The target is a GTP cyclohydrolase 1 type 2 homolog from Bacillota, with this sequence: MKIAEIISCLDKQGEWVNRSLTRDRLLIGDDEQEVNQVIVCWVATFDIIEKAINAKCHFIITHENPFYLESTLLPTNVRIAQHEKKALLEKNNIAVYRCHDLWDLYPEYGVRDQWAQLLKLNFEEAVQDSFIRIATDVNMSTLQLAKHITECIEPYFQYGIQIIGSQTKNIKRLGIGTGACTNIFEMCQKQVDACLVSDDGIDNWGAVQWAVDHHIPLLVVNHMTSEAAGMRGLKEYLNHQITGVEFIYEPNTYGIYNIGKDTSF

The starting design is a 75-residue minibinder: MSERDKEFIELAEKIEKAIKKRELEGYLADFAWQIVKQARYKARVGLKISDHTFEYLREFLEALESGKLEEFLRR

Predicted structure:
Amino acid sequence: MKIAEIISCLDKQGEWVNRSLTRDRLLIGDDEQEVNQVIVCWVATFDIIEKAINAKCHFIITHENPFYLESTLLPTNVRIAQHEKKALLEKNNIAVYRCHDLWDLYPEYGVRDQWAQLLKLNFEEAVQDSFIRIATDVNMSTLQLAKHITECIEPYFQYGIQIIGSQTKNIKRLGIGTGACTNIFEMCQKQVDACLVSDDGIDNWGAVQWAVDHHIPLLVVNHMTSEAAGMRGLKEYLNHQITGVEFIYEPNTYGIYNIGKDTSF
Amino acid sequence: MSERDKEFIELAEKIEKAIKKRELEGYLADFAWQIVKQARYKARVGLKISDHTFEYLREFLEALESGKLEEFLRR
Repeated sequence: MKIAEIISCLDKQGEWVNRSLTRDRLLIGDDEQEVNQVIVCWVATFDIIEKAINAKCHFIITHENPFYLESTLLPTNVRIAQHEKKALLEKNNIAVYRCHDLWDLYPEYGVRDQWAQLLKLNFEEAVQDSFIRIATDVNMSTLQLAKHITECIEPYFQYGIQIIGSQTKNIKRLGIGTGACTNIFEMCQKQVDACLVSDDGIDNWGAVQWAVDHHIPLLVVNHMTSEAAGMRGLKEYLNHQITGVEFIYEPNTYGIYNIGKDTSF
Repeated sequence: MSERDKEFIELAEKIEKAIKKRELEGYLADFAWQIVKQARYKARVGLKISDHTFEYLREFLEALESGKLEEFLRR
């Protein structure tokens, strides 16, 4: 199957997506190539590109931009690294397509809903234009909930999470978000007892201080971890929609190890 | 692009300009910039924007321009 035909399967659904604004596009490579194997990942690192080369895979679908940033005003070392990664892909005839805007809210299989599904909690019905999901009847302490989440995320190479605030509060309503769409204030306007956020949700002291002052515990995962299950969902979706092509999810982007002085590895 | 989609983009741009004119600090700045980030993203993904989302953003803008953002956050 041509890469262009695979992209068309995603882009046909993207017709309701604002194509003048979306970041979803072929980033590099020849879409007239025929392929029978595709790697799906959160971001195409050098290690993932090397796996594609070794497997003779010529198409990668990525969620995040593997070329670091989209600015032309980057430090010289960053621009050199962008060039090196692009040259490696071109030399090996590997195309890369970014599937980001379509997939963040794609019903059931997308980033938001797969994050909720991974947690094995009871959720309110998804709000069509909201990036937030609300779990109800959680009935765990913050610490119990953190241990539960830690078990759910280990398949995505995050080992441990952070808690900010009370470890003993009984949590009934949990707000969750993914990546950059993790808004503590919006979650709290939905009357949650705690928030599960990415590191984007704690990148500024103001939001964290506000949560502490209002007795809202924060449970924190990495941005990648909150979105990784959605990329597995994309792989599964494409395997259901397309015959004669093997879609392989690569879960190993990078490992995250939360280290305390009593931590044992 | 629908007339409603254009209206939403214009509202998000108006909010961003209003935030830039205010020297918000601390968590109020964080809250306000998260609103803009989410609005821009919704416009990019082409979602059908609900009447509730429009009303929320209009109320946010009114609160921002009248200096009542703290009250809006607590509702």

The binder lays its second helix across target loops bearing His100, Asp101, Asp104, Asp129, Phe131 and Cys181, and reaches a helical patch around target Phe185, Gln189 and Trp210. All structures and outcomes here are predictions, with no measured affinity behind them. Each variant is made from the best design so far, the incumbent, and compared with it.

What do Y27K in helix 2 and S50T in the following loop do to the starting design? The modelled interaction gets weaker. Binder Tyr27 rests against target Phe185, Gly206 and Trp210, while binder Ser50 hydrogen-bonds to target Asp129. Lysine would put a charge where a ring suits the aromatic patch, and threonine might crowd the loop. The variant has no reliable placement, however, and neither mutation is tested alone.

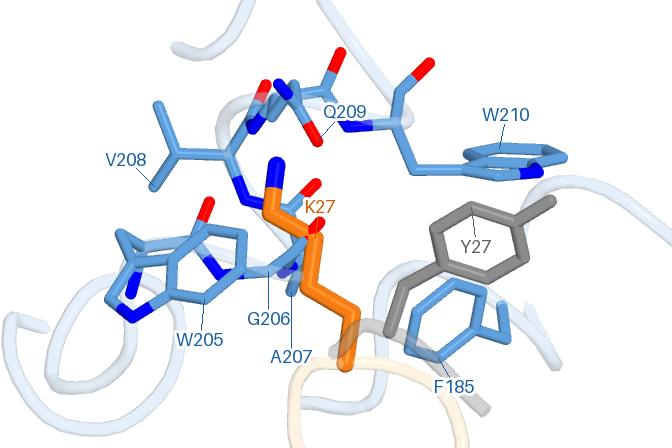
Y27K is overlaid on the incumbent's pose near target Phe185 and Trp210, with the old side chain gray, the new one orange and target residues blue. Throughout, dashed lines are the polar contacts of just the one model drawn; the discussion ignores those that don't recur across predictions.

How does Q34E in helix 2 fare alongside Y56F in helix 3? The pair is predicted to diminish binding. Binder Gln34 lies against target Asn183, and binder Tyr56 touches and hydrogen-bonds to target Gln189. Phenylalanine lacks the hydroxyl for that bond, and glutamate brings negative charge to an already acidic site. Either could matter, but the new contacts are uncertain.

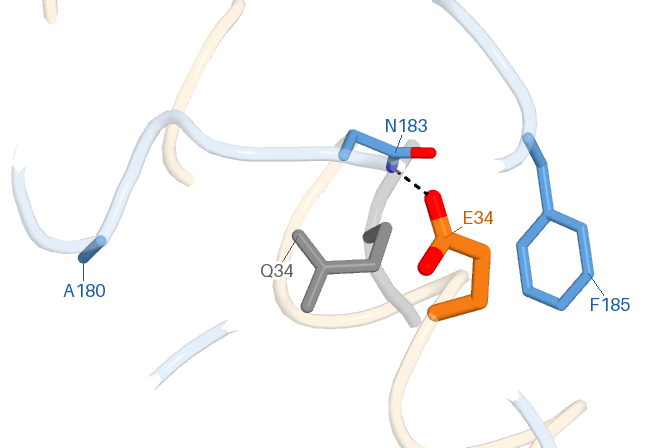
Q34E is shown with target Ala180, Asn183 and Phe185.

What follows from D30T alone, in helix 2? The predicted effect is negative. Binder Asp30 sits against target Phe185 and hydrogen-bonds to target Asn204 and the backbone of Ala207. No dependable pose emerges for the variant, but a reasonable inference is that threonine's branched, neutral side chain cannot replace the carboxylate as a hydrogen-bond acceptor.

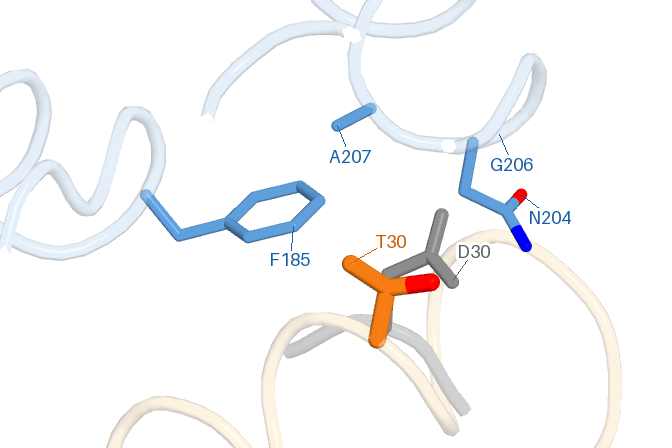
D30T is overlaid on the incumbent's pose beside target Phe185, Asn204 and Ala207.

What happens when Y41R, S50K and T53E change helix 2, the loop and helix 3 together? The combination is computed to be unfavorable. Binder Tyr41 nestles among target His100, Asp104, Phe131 and Cys181, with a hydrogen bond to Asp104. Binder Ser50 and Thr53 both hydrogen-bond to target Asp129, where lysine may be too long and glutamate may be repelled. The variant cannot be placed with confidence, and the causes remain entangled.

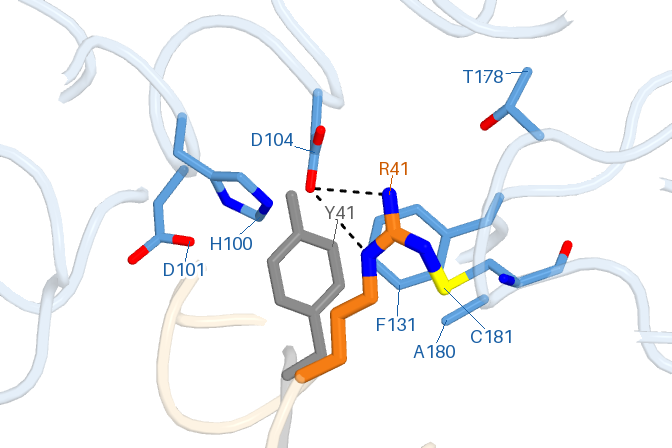
Y41R appears among target His100, Asp104, Phe131 and Cys181.

And what does Y41R do by itself? It is expected to hurt binding, so this mutation needs no companions to set the design back. Arginine might seem a natural partner for target Asp101 and Asp104, yet the model settles on no clear pose. Position 41 probably needs tyrosine's particular pairing of a flat packing surface and a well-placed hydroxyl.

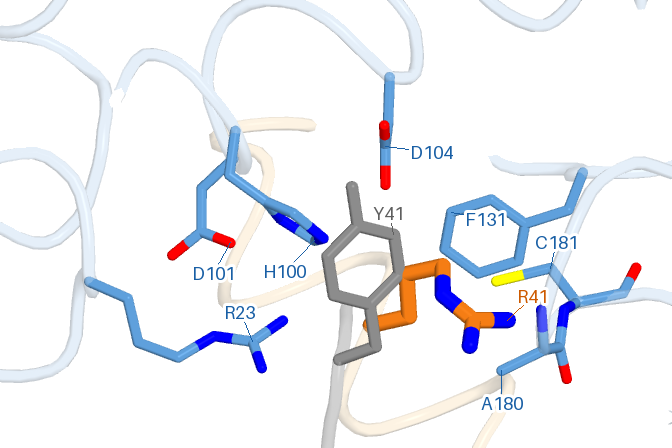
Y41R is superimposed on the incumbent's pose near target Arg23, His100, Asp101 and Asp104.

What is the effect of I9G in helix 1 with K42L in helix 2? Predicted binding weakens. Binder Ile9 has no lasting contact with the target, though glycine could destabilize its helix. Binder Lys42 leans on target Phe131 and hydrogen-bonds to the backbone of target Asp129, a bond that leucine's side chain cannot make. Without a trustworthy pose, damage to the fold and to the interface both remain plausible.

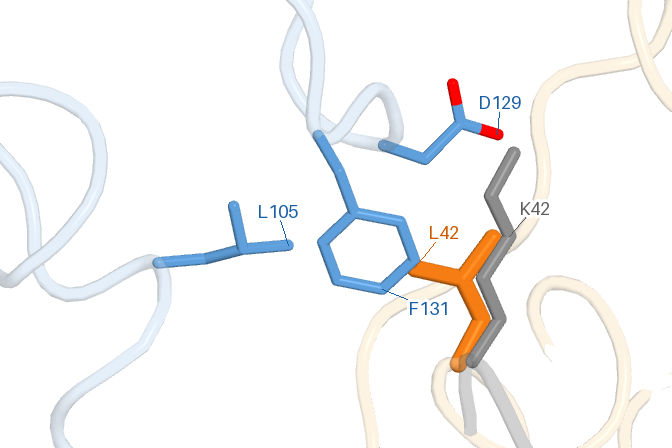
K42L is laid onto the incumbent's pose with target Leu105, Asp129 and Phe131.

How does the design respond to D30R and Q38K in helix 2, plus K48Q in the loop? These mutations are predicted to diminish binding. Binder Gln38 and Lys48 only graze the target, whereas binder Asp30 hydrogen-bonds to target Asn204 and Ala207. Losing that carboxylate is a likely cost, consistent with D30T, although D30R is not isolated and the new geometry is unresolved.

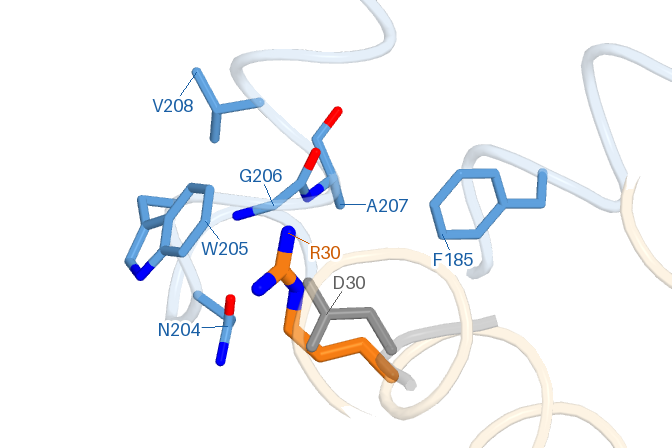
D30R is overlaid on the incumbent's pose near target Phe185, Asn204 and Ala207.

What comes of combining Q38R, S50H and Y56N? The computed effect is unfavorable. Binder Gln38 has only glancing contacts to lose, but a bulky histidine could disturb the fit of binder Ser50 against target Asp129. Asparagine may also be too short to reach target Gln189 as binder Tyr56 does. These remain guesses, since the variant's position on the target is uncertain.

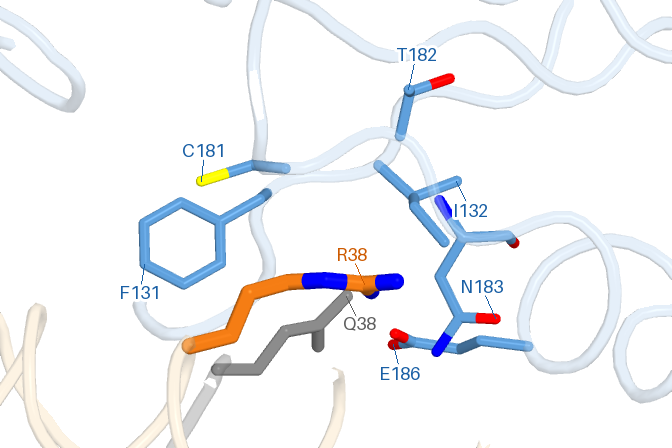
Q38R is superimposed on the incumbent's pose beside target Phe131, Cys181, Asn183 and Glu186.

What does V45I, at the end of helix 2, do? The modelled interaction gets much stronger, and this variant becomes the incumbent. Binder Val45 touches target Asp101; isoleucine keeps that contact and also reaches target Phe131. Nearby, binder Tyr41 gains a hydrogen bond to target His100. The extra carbon probably fills a gap beside the aromatic ring and seats the helix more snugly.

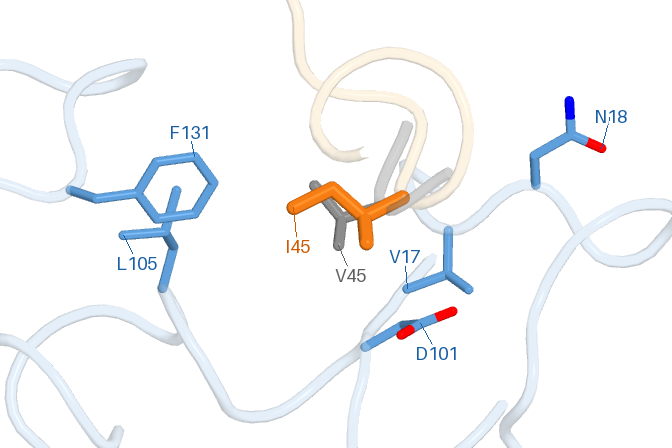
V45I is shown with target Asp101, Leu105 and Phe131.

With Ile45 in place, how do Q34F and T53S fare? They are predicted to boost binding, and both are carried forward. Binder Gln34 only brushes target Asn183 in the incumbent, whereas phenylalanine lies against target Cys181, Thr182 and Asn183. Binder Ser53 preserves threonine's hydrogen bond to target Asp129.

Elsewhere, binder Met1, Phe31 and Gln38 gain packing against target Asn18, Asn183 and Phe131 respectively, while binder Asp30 loses its hydrogen bonds to the target backbone. The ring's broader surface is an appealing explanation, but the credit belongs to the pair.

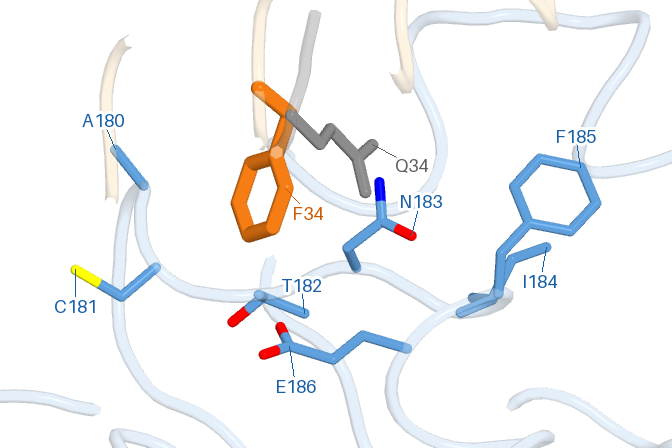
Q34F appears alongside target Cys181, Thr182, Asn183 and Glu186.

What about A43V in helix 2, L47V in the loop and H52E in helix 3? The predicted effect is positive, and all three join the incumbent. Binder Leu47 contacts target Trp16 and Leu105; valine keeps Leu105 and trades Trp16 for Gln128 and Asp129. Binder Val43 skims target Asn18, as alanine does, and now Leu21 too. Binder Glu52 gives up histidine's faint touch on target Lys190.

A shorter side chain may let the binder loop settle closer. Still, binder Met1 and Phe34 lose their packing on target Asn18 and Thr182 respectively, and the contacts do not clearly explain the gain.

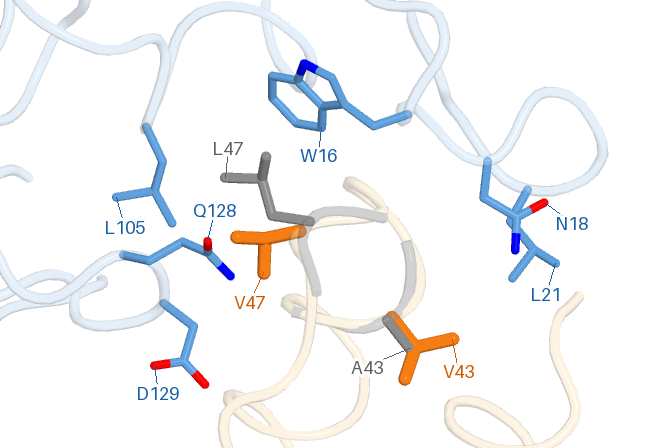
L47V and A43V are shown with target Trp16, Asn18, Leu21, Leu105, Gln128 and Asp129.

What results from Q38F, R44F and I45T, all in helix 2? The modelled interaction becomes far weaker. In the incumbent, binder Gln38 hydrogen-bonds to target Glu186, binder Arg44 forms a salt bridge with target Asp101, and binder Ile45 presses against target Asp101, Leu105 and Phe131. Phenylalanine can supply neither polar interaction, and threonine is smaller and more polar than isoleucine. Each could contribute, though the variant yields no reliable pose to inspect.

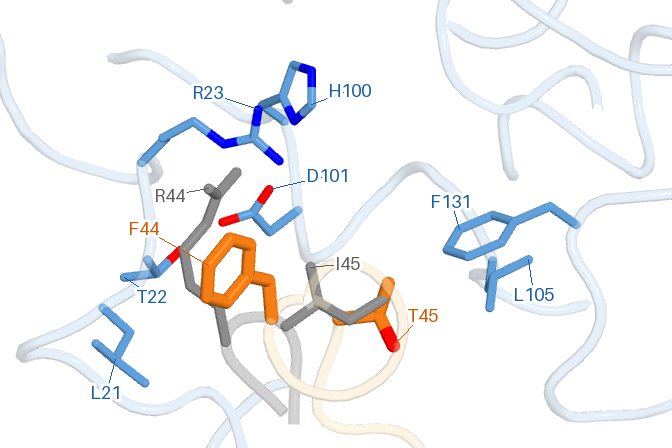
I45T and R44F appear with target Leu21, Arg23, Asp101, Leu105 and Phe131.

How do F31R in helix 2 and R75W at the binder's C-terminus play out? They are expected to hurt binding badly. Binder Phe31 spans target Asn183, Phe185 and Glu186; arginine keeps Phe185 and hydrogen-bonds to Asn183. Binder Trp75 meets target Phe185, Gln189 and Trp210, replacing a backbone hydrogen bond to target Gln191.

Meanwhile, binder residues 31, 34 and 38 all lose interactions with target Glu186. The new contacts at the tail apparently cannot offset a disturbed center, although either mutation might be responsible.

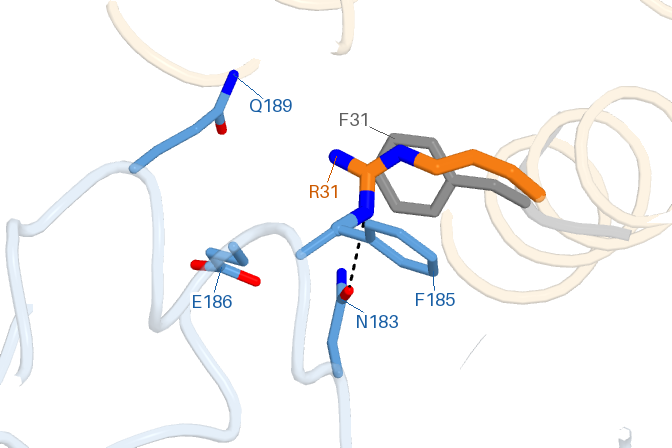
F31R is shown beside target Asn183, Phe185, Glu186 and Gln189.

What if Y27R and Y56L replace two of the binder's tyrosines? The result is computed to be strongly unfavorable. Binder Arg27 lies against target Trp205 and Gly206, abandoning Phe185 and Trp210. Binder Leu56 loses target Gln189 and finds no stable partner, and binder Phe31 and Phe34 also shed some packing. Together with the variants containing Y27K, Y56F and Y56N, this suggests that the tyrosines matter, though neither is ever changed alone.

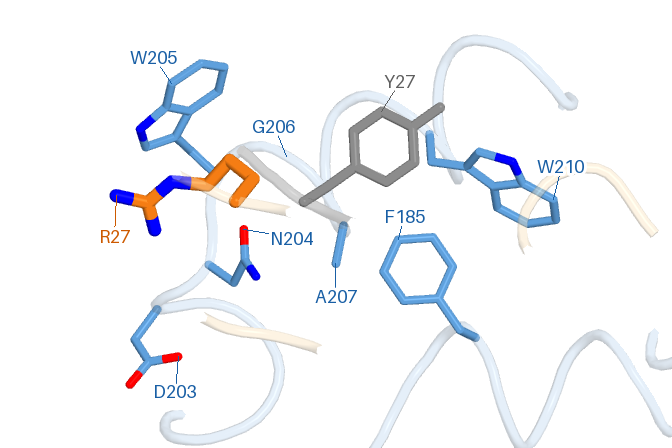
Y27R appears with target Phe185, Trp205, Gly206 and Trp210.

Where do Q38E and R44F in helix 2, with L73E in helix 4, leave the design? They are predicted to diminish binding sharply. Binder Glu38 still touches target Phe131, but faces target Glu186 with a like charge in place of a hydrogen bond. Binder Phe44 retains arginine's packing and removes a like-charge approach to target Arg23, yet forfeits the salt bridge to target Asp101. Binder residue 73 shifts from target Phe185 to Trp210, now carrying a charge. Poorer charge matching plausibly outweighs a new hydrogen bond between binder Tyr41 and target Arg23.

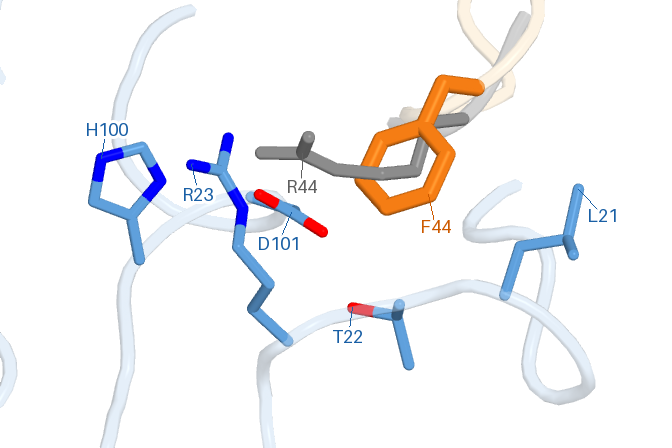
R44F is shown among target Leu21, Thr22, Arg23 and Asp101.

What do K42N and V43Y, neighbors in helix 2, bring? Their predicted effect is large and negative. Binder Lys42 lies along target Asp129 and Phe131 and hydrogen-bonds to the Asp129 backbone, while the shorter asparagine scarcely reaches either. Binder Tyr43 gains firmer contact with target Leu21, but binder Gln38 loses its bond to target Glu186. Lysine's reach and amino group may be what is missing, as with K42L, though neither variant isolates this position.

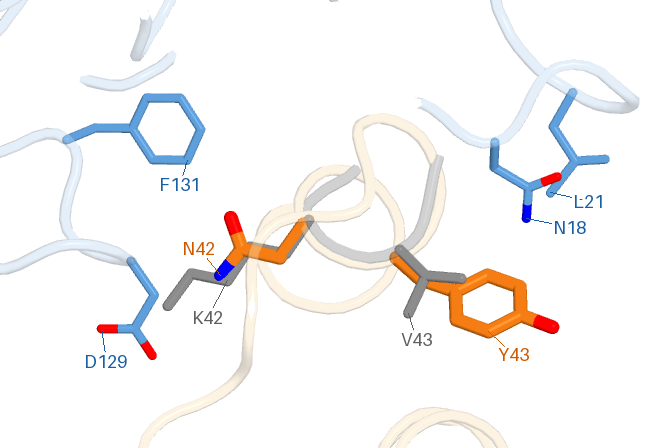
K42N and V43Y appear with target Asn18, Leu21, Asp129 and Phe131.

The best design overall carries Q34F, A43V, V45I, L47V, H52E and T53S. Its interface is modelled with confidence, and its predicted binding is far stronger than that of the start. Its sequence is: MSERDKEFIELAEKIEKAIKKRELEGYLADFAWFIVKQARYKVRIGVKISDESFEYLREFLEALESGKLEEFLRR

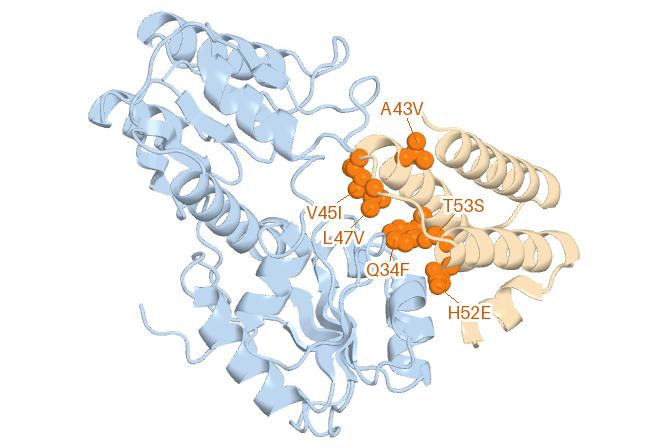
The whole final complex has the target in pale blue and the binder in pale orange, with side chains that differ from the start as orange spheres.

For this target, the predictions favor a binder whose second helix combines close nonpolar packing with well-placed polar groups. The clearest evidence comes from single mutations: binder position 45 prefers isoleucine to valine beside target Phe131, position 41 prefers tyrosine to arginine near target His100 and Asp104, and position 30 prefers aspartate to threonine near target Asn204.

Combined mutations suggest the rest. They favor aromatic rings at binder positions 27, 31 and 34, covering the target from Trp210 and Phe185 to Cys181, with binder Leu73 also against Phe185. They support a neutral Gln38 facing target Glu186, a long Lys42 reaching the backbone of target Asp129, and Arg44 paired with target Asp101. Beyond that helix, the binder does well in the models with a compact Val47, small hydroxyl side chains at 50 and 53 for target Asp129, and Tyr56 for target Gln189.

The predictions discourage swapping interface rings for charged side chains, setting acids beside target Asp129 or Glu186, and adding positive charge merely because the site is acidic. They also give little reason to trade a salt bridge for aromatic bulk.